Side-chain changes in a minibinder for an Atopobium Fur family regulator

The target is a Fur family transcriptional regulator from Atopobium.

Target sequence: MTRYIRRGAFVMNSRGSYKTKQREDIIAYLSDHKDHYFSVDSIYAALRELGSEIGRTTVYRNLELLAAEHIVFKAFSPKAEALYRLAPETNAAQLVCLSCGKAFAVDCTMVEDFTSHIKAEHGFIVNGEKTILYGTCPECLPKVKAEQAEQATDAASEADELDTTD

Starting binder sequence: PSDHDIENRVFGIADRLLEDEGLSPEEGFERLKREVLEFAENEDDLQIAYENYEEFVRYRRKSQ

Predicted complex (target, then binder):
Amino acid sequence: MTRYIRRGAFVMNSRGSYKTKQREDIIAYLSDHKDHYFSVDSIYAALRELGSEIGRTTVYRNLELLAAEHIVFKAFSPKAEALYRLAPETNAAQLVCLSCGKAFAVDCTMVEDFTSHIKAEHGFIVNGEKTILYGTCPECLPKVKAEQAEQATDAASEADELDTTD
Amino acid sequence: PSDHDIENRVFGIADRLLEDEGLSPEEGFERLKREVLEFAENEDDLQIAYENYEEFVRYRRKSQ
């Protein structure tokens, strides 16, 4: 009797709010890296390296439950891969570096001006807490610019070689 | 065993059977039925184990 009723209530009561060792290990890892997004596989591999015997599906389930509890924030990469981070302390929009995966909160009045402009011009209400702008962070920018300059130089060299073979 | 203990054991068994041993969900279930007898004490325990296995299969499908 009691277990049958608990089965229904168990599912409805989000029993994933249990404070288990596995749940605590996931939270601890994300807290130690609170400014980064991680895939399920990334978190799974990290926990295994730290000696956890947790399985991949169990990591995924805990991340989904933690996201539903708003302890973890879930987003999708441009390639539609689910990524997870410790929920940020603010509801500000985020910048995510495509090169290193680091996340930055956008906490300035210009974001408010931008969203107000979009509302005024298009009637669209931006959901800031789910807004992610992808780009290149200051730490990665010199490397990305060097790579772009090298590609342009290589392309110019190839074009010059083709011209001279004539 | 508590409901939580059953959940943990079933998720561990299912992970091994489906991920490490590569069994299909159907094959894994037949194996699970035998392995849960090592800790299930009554029919309520078996029912909870079977429900958790179904939940594991659903989460695994979503995560792939």
């Amino acid at each position: 009797m009691t277990r049958y009723i608990r089965r229904g209530a168990f599912v409805m009561n989000s029993r994933g709010s249990y404070k288990t060792k596995q749940r605590e290990d996931i939270i601890a890892y994300l807290s130690d890296h609170k400014d980064h997004y991680f895939s399920v596989d990334s978190i799974y591999a990290a926990l295994r390296e730290l000696g956890s015997e947790i399985g991949r599906t169990t990591v995924y389930r805990n991340l989904e439950l933690l996201a539903a509890e708003h302890i973890v924030f879930k987003a999708f990469s441009p390639k539609a891969e689910a990524l997870y981070r410790l929920a940020p302390e603010t509801n500000a929009a985020q910048l995510v570096c495509l090169s290193c995966g680091k996340a930055f909160a956008v906490d300035c009045t210009m974001v408010e001006d931008f969203t107000s402009h979009i509302k005024a011009e298009h009637g669209f209400i931006v959901n800031g807490e789910k807004t992610i702008l992808y780009g290149t962070c200051p730490e990665c920018l010199p490397k990305v610019k060097a790579e772009q300059a090298e590609q342009a130089t290589d392309a110019a060299s190839e074009a010059d070689e083709l011209d001279t073979t004539d | 065993p508590s409901d939580h203990d059953i959940e943990n054991r079933v998720f561990g068994i299912a992970d091994r059977l489906l991920e490490d041993e590569g069994l299909s969900p159907e094959e894994g279930f037949e194996r699970l039925k035998r392995e849960v007898l090592e800790f299930a004490e009554n029919e309520d325990d078996l029912q909870i184990a079977y429900e958790n296995y179904e939940e594991f299969v659903r989460y695994r499908r979503k995560s792939q």

All structures and binding effects here are computed rather than measured, and they may be mistaken.

The first step makes two binder mutations, E7W in helix 1 and Y59Q in helix 3, and predicted binding is far weaker. In the starting design, E7 forms a salt bridge with target R61, while Y59 lies against target Y60 and R61. The variant has no reliable placement on the target. Losing either the negative charge or the tyrosine ring could be responsible. The starting sequence remains the working design.

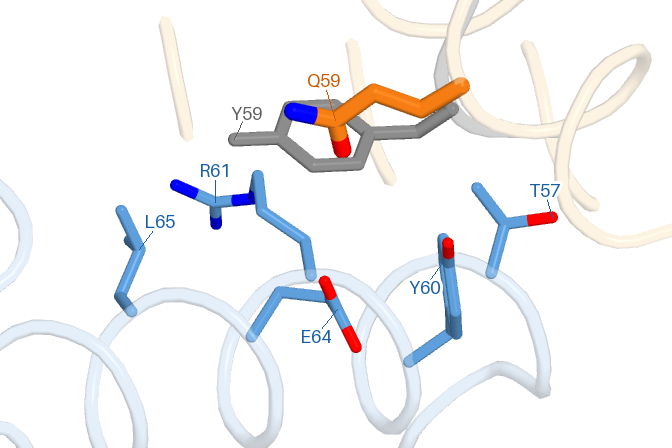
Y59Q overlaid on the earlier pose, with the old side chain gray, the new one orange, and target T57, Y60, R61, E64 and L65 blue. Here and below, any dashes link polar atoms that lie close in one sampled model; the text counts only contacts that most of the models share.

K62P, near the end of helix 3, also makes predicted binding much weaker and is dropped. The lysine rests against target Y60, whereas the proline variant finds no convincing pose. Proline removes that long side chain and lacks a backbone amide hydrogen, so it may also distort the end of the helix.

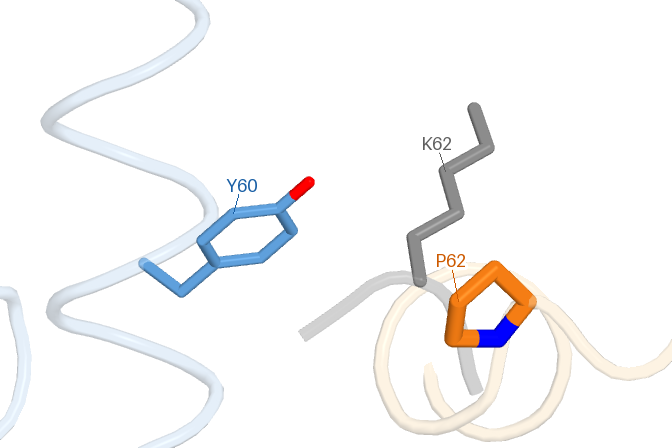
K62P overlaid on the earlier pose, beside target Y60.

With D45R in helix 3, predicted binding is weaker, and the working design is unchanged. D45 has no persistent contact with the target, yet the variant's placement becomes uncertain. Reversing the charge might disturb the binder's own electrostatics, but the contacts offer no explanation.

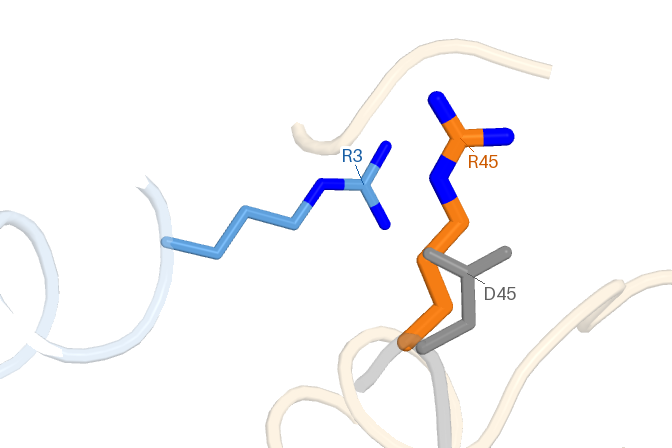
D45R overlaid on the earlier pose, with target R3.

The next step pairs F11Y in helix 1 with S63L in helix 3, and predicted binding is stronger. The binder shifts on the target. Y11 keeps the phenylalanine's packing against target T58 and R61 and adds a hydrogen bond to that arginine. L63 gives up the serine's hydrogen bonding to target R56 and nestles against target V40, R56 and Y60, whose carbon-rich surfaces plausibly suit a leucine. Either mutation or both may supply the gain, and both enter the working design.

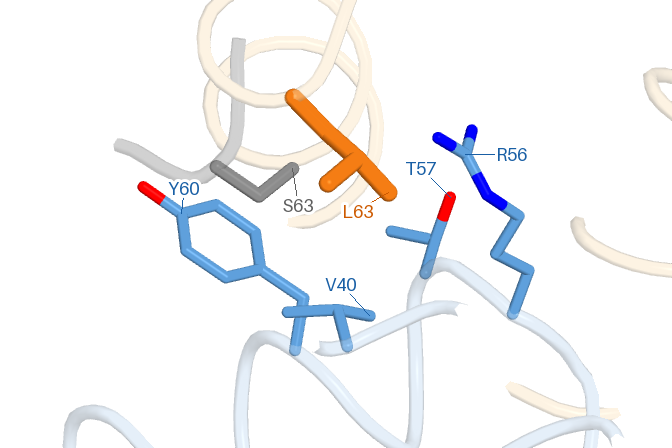
S63L among target V40, R56, T57 and Y60.

Y11Q leaves predicted binding far weaker. The tyrosine's contacts with target T58 and R61 give way to an arrangement too uncertain to read. Glutamine can still form hydrogen bonds, so the loss suggests that the broad aromatic ring is what matters here. The working design keeps Y11.

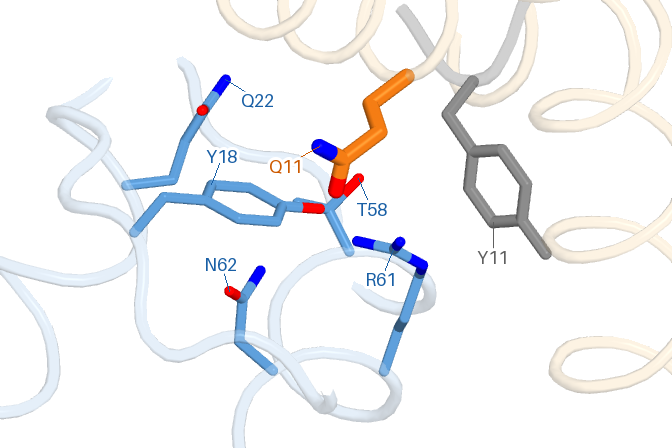
Y11Q with target Y18, Q22, T58, R61 and N62.

After Q47F in helix 3, predicted binding is weaker. Neither side chain holds a steady contact with the target, although the pose moves and binder H4 comes to lie against target T20. These changes do not account for the loss, and the mutation is set aside.

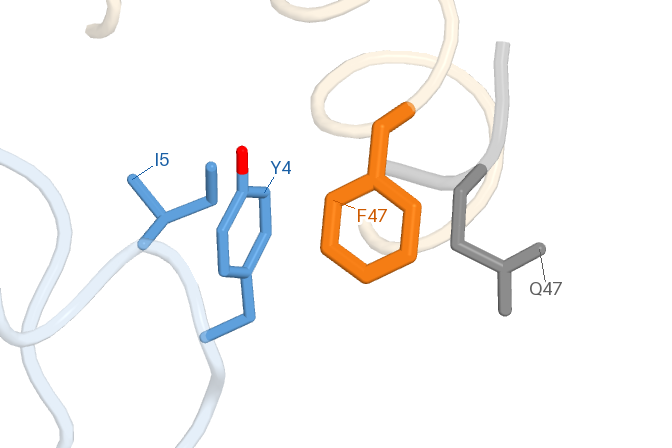
Q47F with target Y4 and I5.

E7N and E19W, both in helix 1, together give much weaker predicted binding. Beforehand, E7 pairs with target R61 and E19 only grazes target T57; afterward, no dependable pose emerges. As in the first step, the charge at position 7 is removed, which points to the salt bridge, though the bulky tryptophan could also be at fault. Neither mutation is kept.

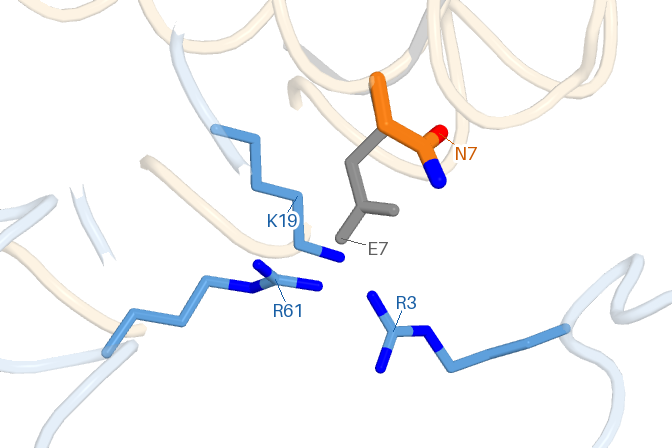
E7N overlaid on the earlier pose, with target R3, K19 and R61.

H4E, early in helix 1, leaves predicted binding about the same. The histidine just brushes target K19. Although glutamate could in principle pair with that lysine, it makes no lasting target contact in the shifted pose. The working design retains H4.

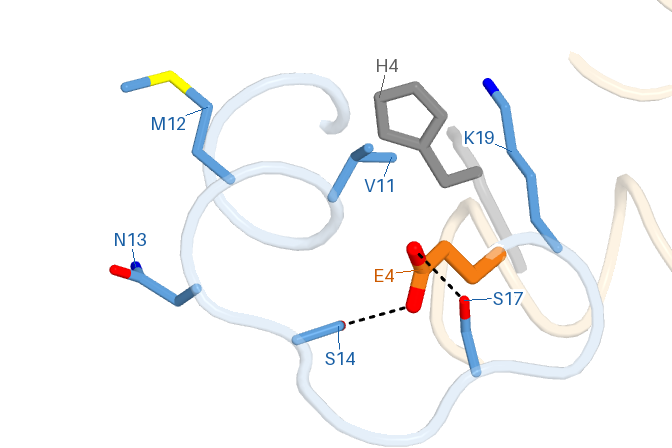
H4E with target V11, M12, N13, S14, S17 and K19.

When H4D is combined with its neighbor D5E, predicted binding is again essentially unchanged. D4 sits against target Y18 in place of the histidine's glancing contact with target K19, and E5 just reaches Y18, where D5 had no steady partner. Such contacts appear to count for little, and the pair is not carried forward.

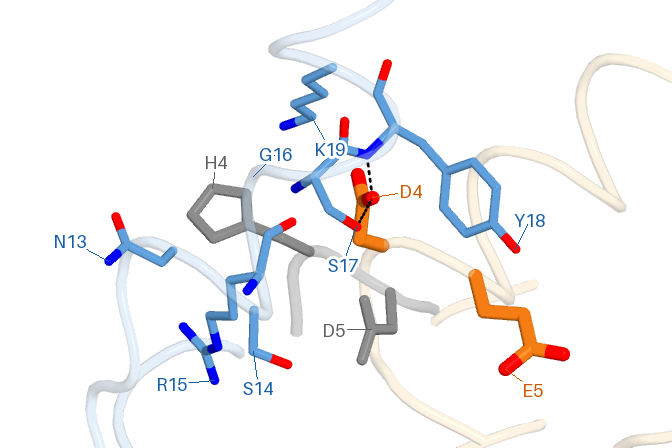
H4D and D5E beside the target stretch from N13 to K19.

The following step combines K62Y and L63V, and predicted binding becomes far weaker. K62 and L63 both lean on target Y60, with the leucine also reaching target V40 and R56, but the variant cannot be placed with confidence. Valine is shorter than leucine and less suited to a helix, while tyrosine may fit poorly where the lysine lies. The two effects cannot be separated, and both mutations are dropped.

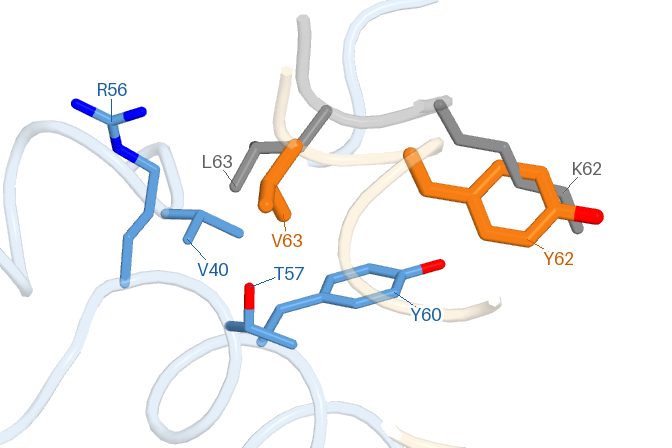
K62Y and L63V with target V40, R56, T57 and Y60.

Y11W makes predicted binding stronger and joins the working design. Tryptophan loses the tyrosine's hydrogen bond to target R61, but spreads across target T57 as well as T58 and R61. As the pose adjusts, binder D15 gains hydrogen bonds to target T58 and the backbone of T57, while binder E55 loses a salt bridge to target R61. The larger ring and better seated aspartate seem to outweigh the polar contacts given up.

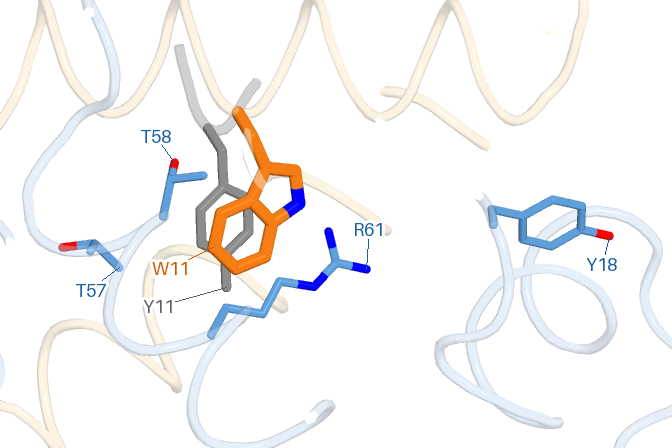
Y11W with target Y18, T57, T58 and R61.

With L63D, predicted binding is much weaker, so the leucine stays. Its packing against target V40, R56 and Y60 is replaced by no well-defined pose. An aspartate might seem a good partner for the arginine, but it offers little nonpolar surface and is costly to shield from water, which probably matters more on this patch.

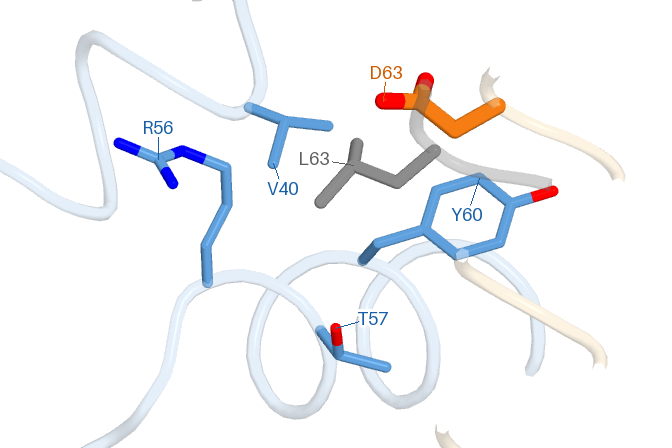
L63D among target V40, R56, T57 and Y60.

D45M and F56V, both in helix 3, make predicted binding far weaker and are discarded. D45 has no regular target partner, whereas F56 presses against target T57, and the variant's position is unresolved. Shrinking the ring to a valine may loosen that contact or the binder's own packing. Since D45R alone also weakens predicted binding, however, D45M cannot be assumed harmless.

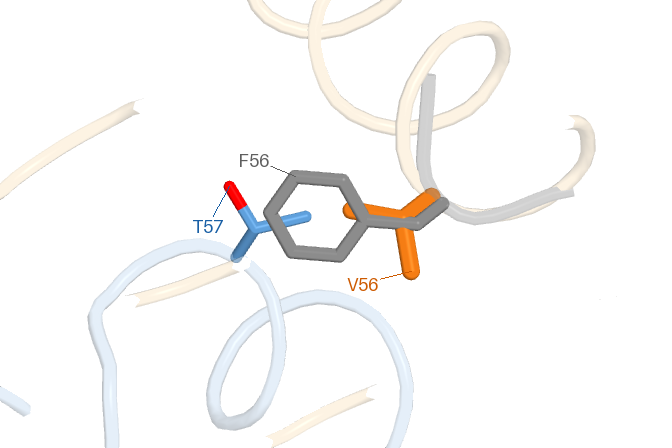
F56V overlaid on the earlier pose, beside target T57.

Pairing D44W with L63D likewise gives far weaker predicted binding. D44, in helix 3, makes no sustained target contact, and without L63 against target V40, R56 and Y60, no trustworthy pose appears. L63D is enough on its own to cause such a loss, so the step shows only that D44W does not rescue it. The working design stands.

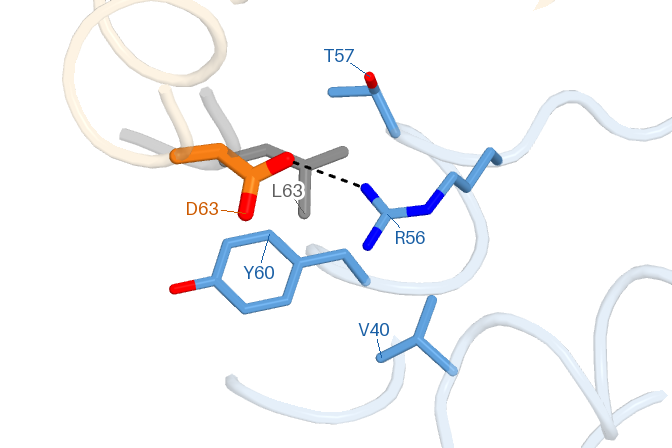
L63D in the variant that also carries D44W, with target V40, R56, T57 and Y60.

For D45Y together with L63D, predicted binding is much weaker as well. The tyrosine replaces a residue with no steady role at the interface, the leucine's packing is again removed, and the placement is uncertain. An aromatic residue at this distant position evidently does not compensate, and neither mutation is adopted.

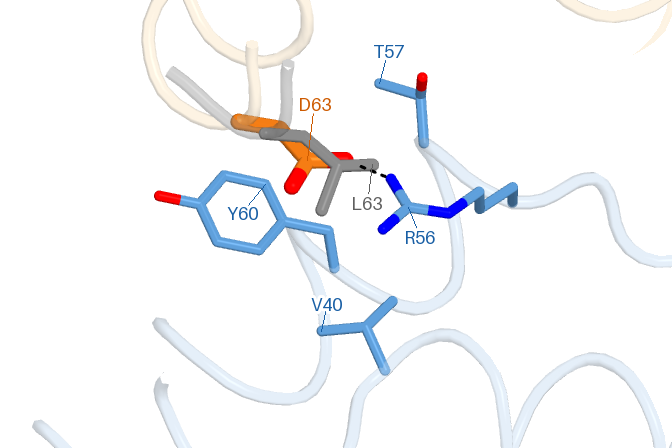
L63D in the variant that also carries D45Y, with target V40, R56, T57 and Y60.

A step with H4A and W11Y yields weaker predicted binding. In the working design H4 lies against target Y18, a contact that alanine does not keep. Y11 recovers its hydrogen bond to target R61 but no longer covers target T57. The pose shifts, restoring binder E55's salt bridge to target R61 and breaking binder D15's hydrogen bond to the T57 backbone. This largely reverses the Y11W step, so the smaller ring is the likely cause, although H4A may contribute. H4 and W11 stay.

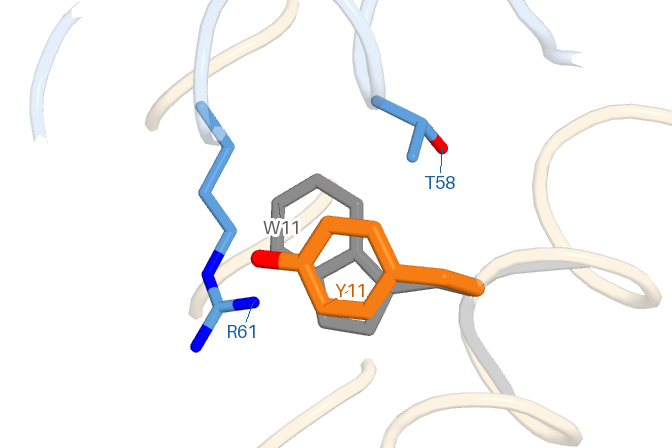
W11Y with target T58 and R61, the earlier binder overlaid on the new pose.

R60W, in helix 3, gives stronger predicted binding and is taken into the working design. Both arginine and tryptophan make only light contact with target T57, so direct packing does not explain the gain. The pose shifts, however, and binder L63 now also meets T57. That added contact may help, as may removing a positive charge from a binder that faces target R56 and R61.

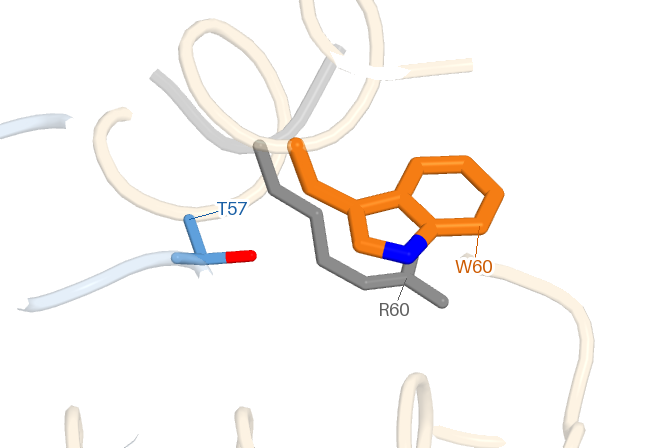
R60W beside target T57.

The best design overall differs from the start by F11W, R60W and S63L. Its predicted binding is far stronger than that of the starting design, and its interface is modelled with confidence.

Final binder sequence: PSDHDIENRVWGIADRLLEDEGLSPEEGFERLKREVLEFAENEDDLQIAYENYEEFVRYWRKLQ

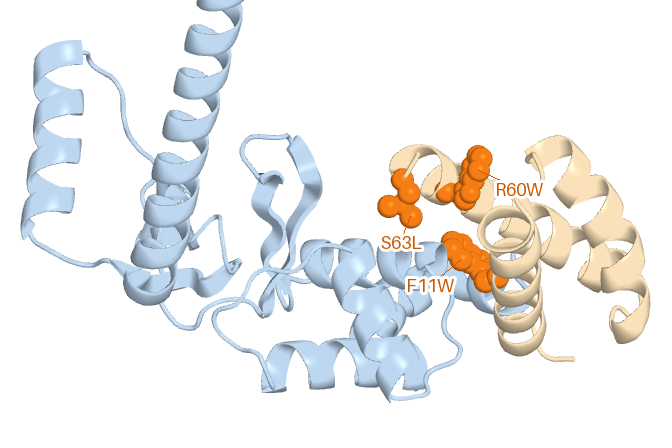
The whole final complex, with the target pale blue, the binder pale orange, and the side chains that differ from the start as orange spheres.

The predictions favor a binder that covers the target's helical surface at T57, T58, Y60 and R61 with large side chains and meets the nearby arginines with acidic ones. On binder helix 1, position 11 calls for an aromatic ring, with tryptophan ahead of tyrosine and glutamine far behind. Binder D15 hydrogen bonds to the target backbone at R56, T57 and T58, while binder D3, E7 and E19 form salt bridges with target R3, R61 and R56, respectively. None of these acids is mutated alone, so their individual worth is inferred. Binder position 4 is more forgiving, accepting aspartate or glutamate with little change.

On binder helix 3, the predictions favor leucine at position 63 against target V40, R56, T57 and Y60. They also support keeping binder F56 on target T57, binder Y59 on target Y60, R61 and E64, and binder K62 along target Y60. Tryptophan is preferred to arginine at binder position 60, apparently for indirect reasons. The single mutations to avoid on this helix are L63D, K62P, D45R and Q47F, the latter two despite having no steady target contact. Combinations that remove the charge of E7, replace the rings of F56 or Y59, or shorten L63 are also predicted to bind far more weakly.